# Nanobody mutants against Caldivirga Pcc1

The target is the transcription factor Pcc1 from Caldivirga: MTSRVSDSEPIEVSIRLRLSEDNEVVYRVFKVMEPEFKFKRGMVSTYLSNGDVVVVIKASDINSARSLINGVLKHIYLILSLQSGN

The starting nanobody, numbered sequentially rather than by an antibody scheme: DVQLVESGGGLVQPGGSLRLSCAASGFTGSVYIVGWFRQAPGKEREFIGAIIWLGSSTYYAISERGRFTISRDNSKNTLYLQMNSLRPEDTAVYYCAAVLFGNLRYKYASGYDYWGQGTLVTVSS

All structures and binding effects described here are computed, not measured.

## N103F and D113G

Both changes fall in the nanobody's CDR3, where N103 grazes target L78 and D113 makes no steady contact. The mutant comes out behind the start in the prediction. It cannot be placed reliably on the target, so the cause is unclear. The start remains the working design.

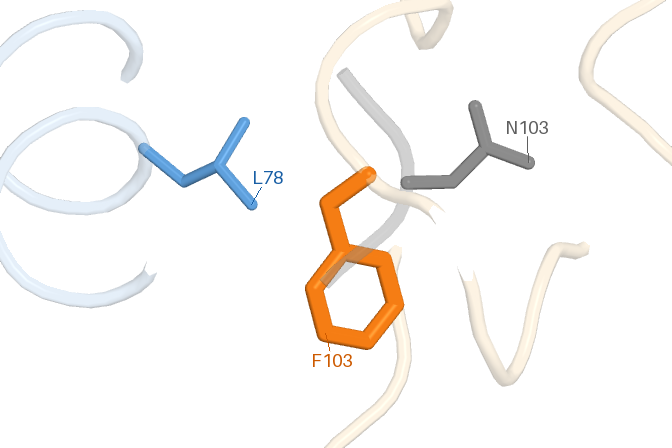
N103F, overlaid on the earlier pose near target L78, with the old side chain gray, the new one orange and target residues blue. Here and below, any dashes link polar atoms that lie close in one sampled model; the text counts only contacts that most of the models share.

## G29D and I33V

In CDR1, G29 brushes target E36 and I33 rests on target L82. The pair is predicted to diminish binding, and no dependable pose emerges. Shortening isoleucine may loosen the packing, or aspartate may repel target E36.

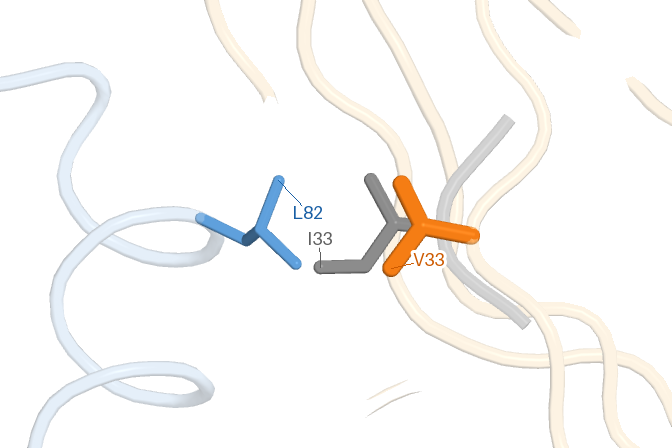
I33V beside target L82.

## S57K and F101L

S57 in CDR2 hydrogen-bonds to target R28, while F101 in CDR3 lies against target V29, H75, L78 and I79. This mutant comes out ahead in the prediction and becomes the working design.

The pose shifts. K57 forms salt bridges with target E21 and D22 and leans on Q83. L101 keeps target H75, L78 and I79, adding a backbone hydrogen bond to H75. Nanobody V31 reaches target V29, L54 gains a backbone hydrogen bond to target R28, and Y59 replaces framework I62 against target L82. Charge pairing and a reseated CDR3 could both contribute.

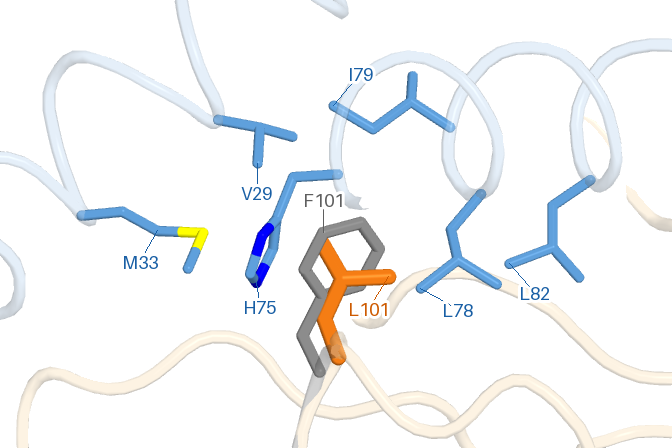
F101L among target V29, M33, H75, L78, I79 and L82.

## S56T, T58P and L100R

In CDR2, S56 skims target Q83, and T58 skims target L82 and G85. L100 in CDR3 has no stable partner. Together the changes are predicted to boost binding greatly, and all are carried forward.

The contacts hardly explain it: T56 adds only glancing touches on target V25 and R28. Proline may stiffen the backbone, and arginine may suit solvent better than leucine, but no change can be credited alone.

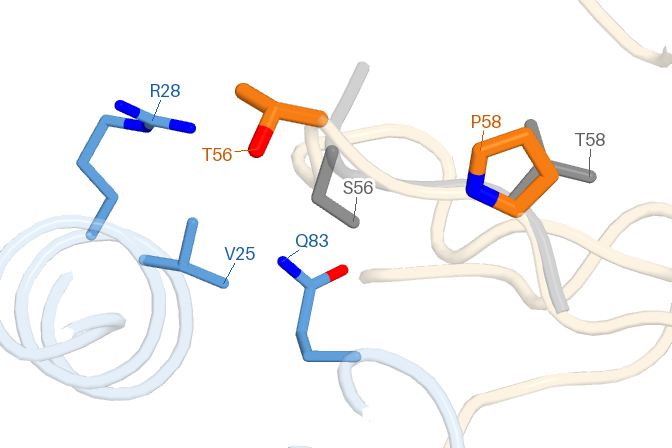
S56T and T58P with target V25, R28 and Q83.

## S30R

S30 in CDR1 hydrogen-bonds to target E36. Arginine leaves predicted binding about level and is not kept. R30 only brushes target V32 and E36, a reminder that neighboring opposite charges need not form a salt bridge.

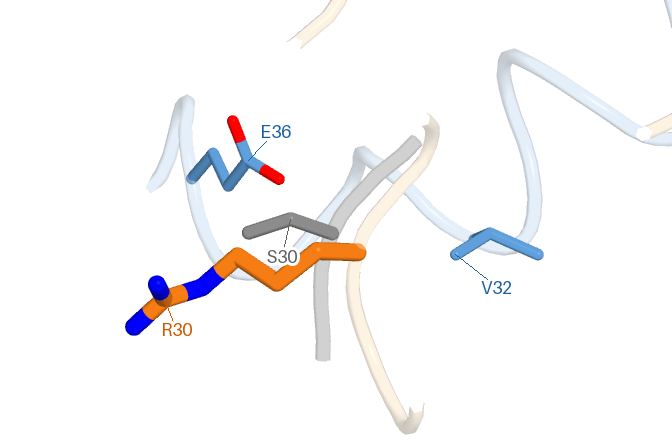
S30R near target V32 and E36.

## G29N, L101E and N103Q

Nanobody L101 now nestles against target M33, H75, L78 and I79, while G29 grazes target V32 and E36, and N103 grazes target L78. The prediction puts this mutant behind the working design. E101 hydrogen-bonds to target H75 but loses M33 and I79. A charge in this largely hydrophobic patch is probably costly.

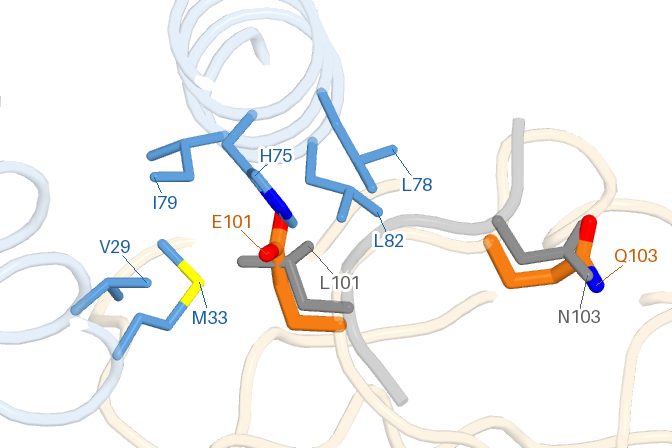
L101E and N103Q with target V29, M33, H75, L78, I79 and L82.

## G29I, K57S and L101I

Nanobody G29 lies near target V32 and E36, K57 leans on target Q83, and L101 occupies the hydrophobic patch. These changes are predicted to diminish binding sharply. Without a trustworthy pose, losing lysine's charge and altering the branching at 101 are only possible causes.

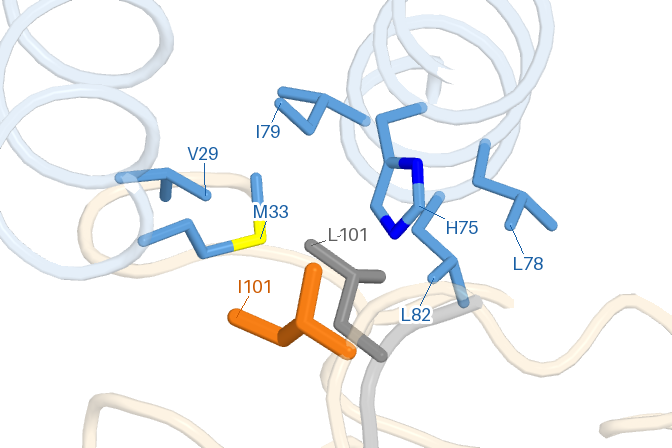
L101I overlaid on the earlier pose, near target M33, H75, L78 and I79.

## P58F, Y59V and G102V

In CDR2, P58 brushes target L82 and G85, while Y59 rests on target L82 and N86 and hydrogen-bonds to the latter. G102 in CDR3 makes a backbone hydrogen bond to target K74. The mutant comes out far behind in the prediction, and its placement is uncertain. Valine may be too short to replace tyrosine and too restrictive to replace glycine.

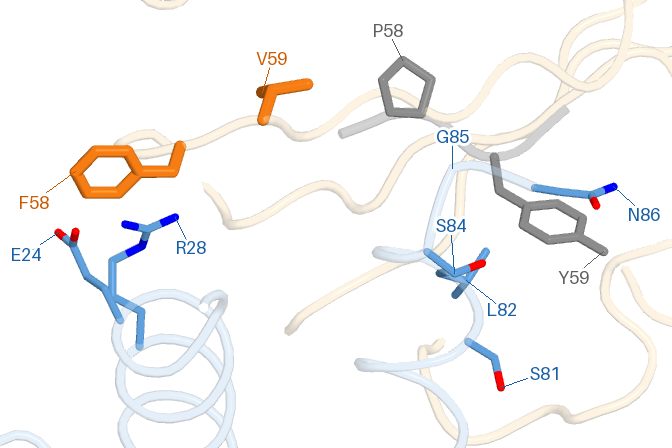
Y59V and P58F overlaid on the earlier pose, near target L82, G85 and N86.

## G55D and L101I

G55 in CDR2 lightly touches target V25, R28 and Q83. Nanobody L101 fills its patch and makes a backbone hydrogen bond to target H75. The pair is predicted to diminish binding greatly.

D55 gains a salt bridge to target R28, but neighboring L54 loses its backbone bond to that residue, and I101 loses target H75 and I79. The new charge pair apparently cannot repay those losses.

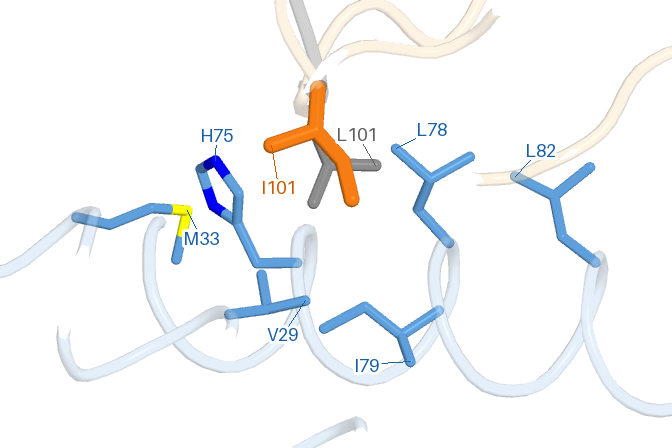
L101I among target V29, M33, H75, L78, I79 and L82.

## S30H, V31M and A50I

In CDR1, S30 hydrogen-bonds to target E36 and V31 sits against target V29, V32 and M33. A50 in CDR2 grazes target L82. In the prediction, this mutant falls behind. The new residues keep those partners, but nanobody L54 loses target V29 and L104 loses target Y77. Extra bulk may disturb the fit elsewhere.

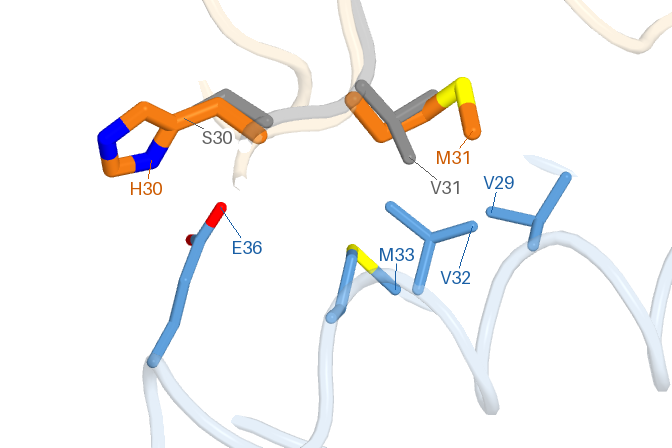
V31M and S30H with target V29, V32, M33 and E36.

## I52L

I52 in CDR2 presses against target I79 and L82. Leucine is predicted to boost binding and joins the working design. It keeps both partners, while nanobody T56 gains a backbone hydrogen bond to target Q83. Moving the side chain's branch outward may let the loop settle more snugly.

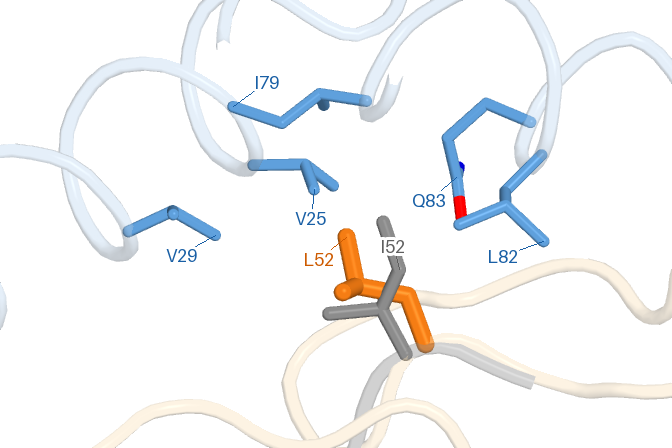
I52L with target V25, V29, I79, L82 and Q83.

## T56N and L101P

Nanobody T56 hydrogen-bonds to target Q83, and L101 contacts target H75, L78 and I79. The mutant lands far behind in the prediction. N56 still bonds to target Q83, but the backbone bond is gone. P101 retains its backbone bond to target H75 yet packs only against L78, suggesting that proline underfills the patch.

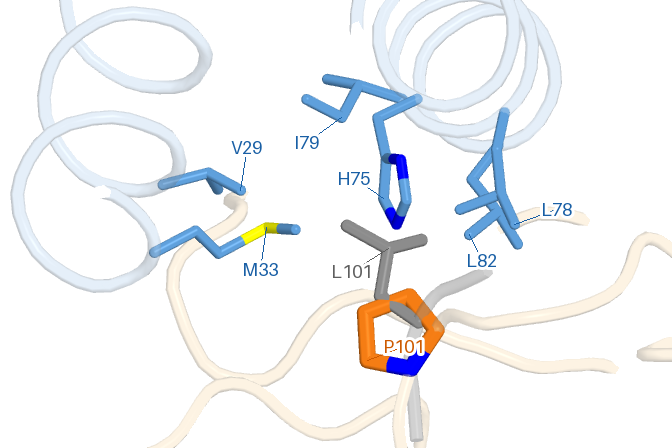
L101P among target V29, M33, H75, L78, I79 and L82.

## Y59N, L101F and G102Q

Nanobody Y59 covers target L82, G85 and N86, L101 meets target H75, L78 and I79, and G102 bonds to target K74. The combination is predicted to diminish binding.

F101 reaches more of the patch and Q102 keeps the backbone bond. However, N59 trades tyrosine's contacts for a hydrogen bond to the backbone of target L82, and nanobody L104 loses target K74 and Y77. These losses may outweigh the ring's broader reach.

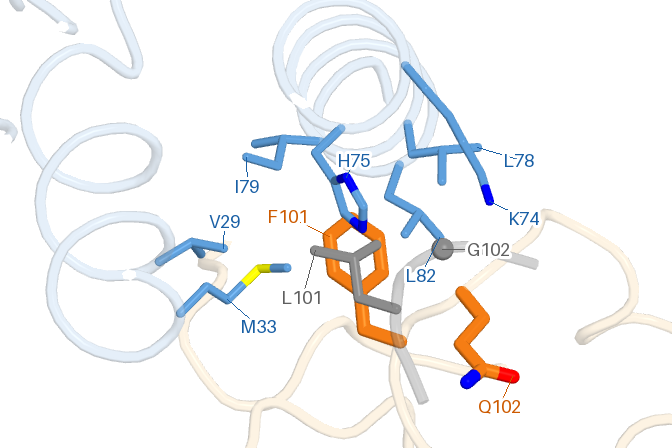
L101F and G102Q near target M33, K74, H75, L78 and I79.

## K57I and G102N

Nanobody K57 pairs with target E21 and D22 and bonds to Q83, while G102 makes its backbone bond to target K74. This mutant comes out far behind in the prediction. I57 keeps only packing against target Q83, and N102 loses the backbone bond. Giving up polar anchors in both loops is the likely cause.

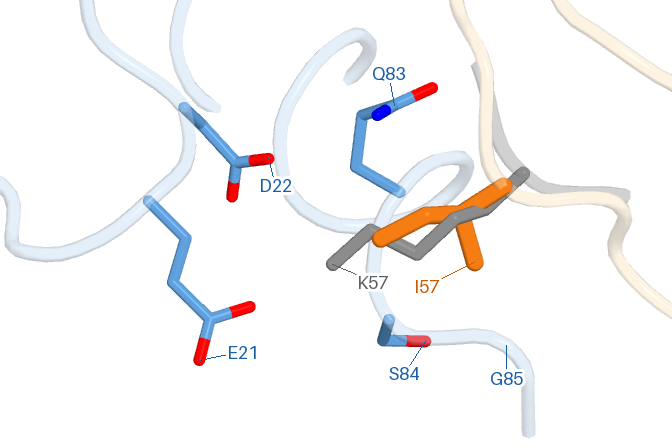
K57I with target E21, D22, Q83, S84 and G85.

## A50L and G102F

Nanobody A50 scarcely reaches target L82, and G102 bonds to target K74. The changes are predicted to diminish binding steeply. Both new side chains pack against those partners, but nanobody K57 loses its salt bridge to target D22 and Y106 loses target L78. Again, added bulk may unsettle other contacts.

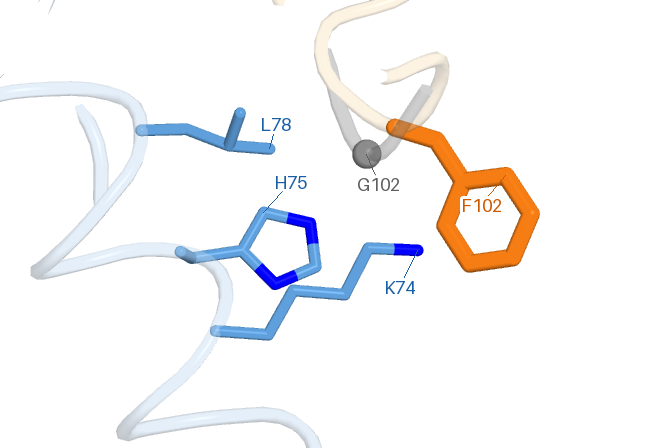
G102F beside target K74, H75 and L78.

## L52G and T56I

Nanobody L52 rests on target I79 and L82, and T56 hydrogen-bonds to target Q83. The prediction leaves this mutant far behind. G52 makes no lasting contact, and I56 swaps the hydrogen bonds for packing against target V29 and L82. Nanobody K57 also loses its bonds to target D22 and Q83. CDR2 probably needs both its hydrophobic support and its polar network.

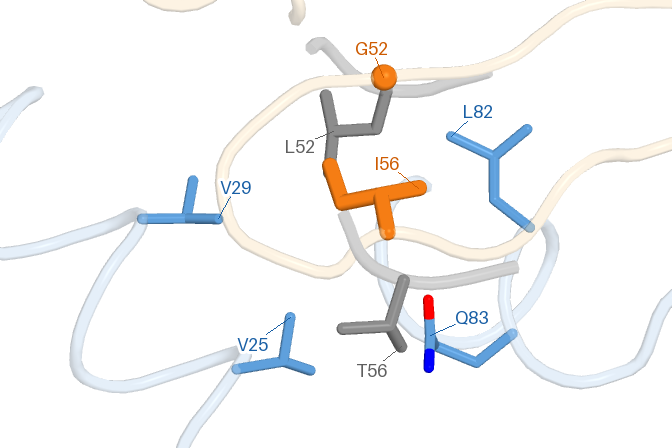
T56I and L52G, with the old binder overlaid on the new pose, near target V25, V29, L82 and Q83.

## The design with I52L, S56T, S57K, T58P, L100R and F101L

The best design overall comes out far ahead of the start in the prediction, with a confidently modelled interface: DVQLVESGGGLVQPGGSLRLSCAASGFTGSVYIVGWFRQAPGKEREFIGAILWLGTKPYYAISERGRFTISRDNSKNTLYLQMNSLRPEDTAVYYCAAVRLGNLRYKYASGYDYWGQGTLVTVSS

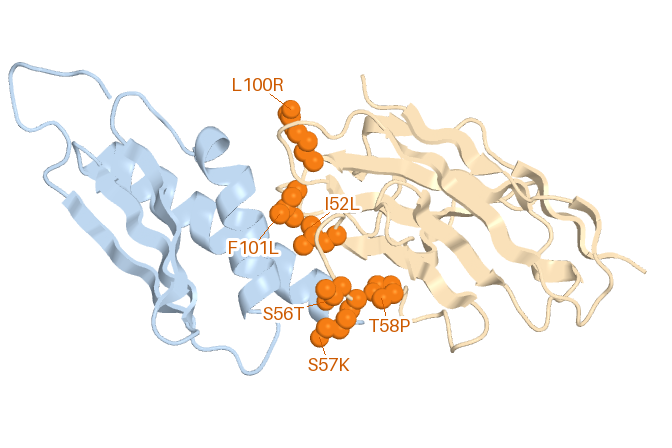
The final complex, with the target pale blue, the binder pale orange and side chains that differ from the start as orange spheres.

## What Pcc1 wants from a binder

The predictions favor well-fitted hydrophobic side chains against the target's helices. Nanobody L52 and L101 cover target H75, L78, I79 and L82, supported by I33, Y59, L104 and Y106 of the nanobody. Its V31 and L54 cover the region around target V29 and V32. Shape matters, since leucine outranks isoleucine at 52.

Around this core, they favor polar anchors: lysine at 57 for target E21 and D22, threonine at 56 for target Q83, tyrosine at 59 for target N86, and glycine at 102 for a backbone bond to target K74. Nanobody T56, P58 and R100 are favored as a set.

They disfavor mutants with charge, proline or isoleucine at 101, extra bulk at 50 or 102, or shortened side chains at 52, 57 or 59. These warnings all come from combined changes, so each residue's share is uncertain. A new contact is best judged alongside what the rest of the interface loses.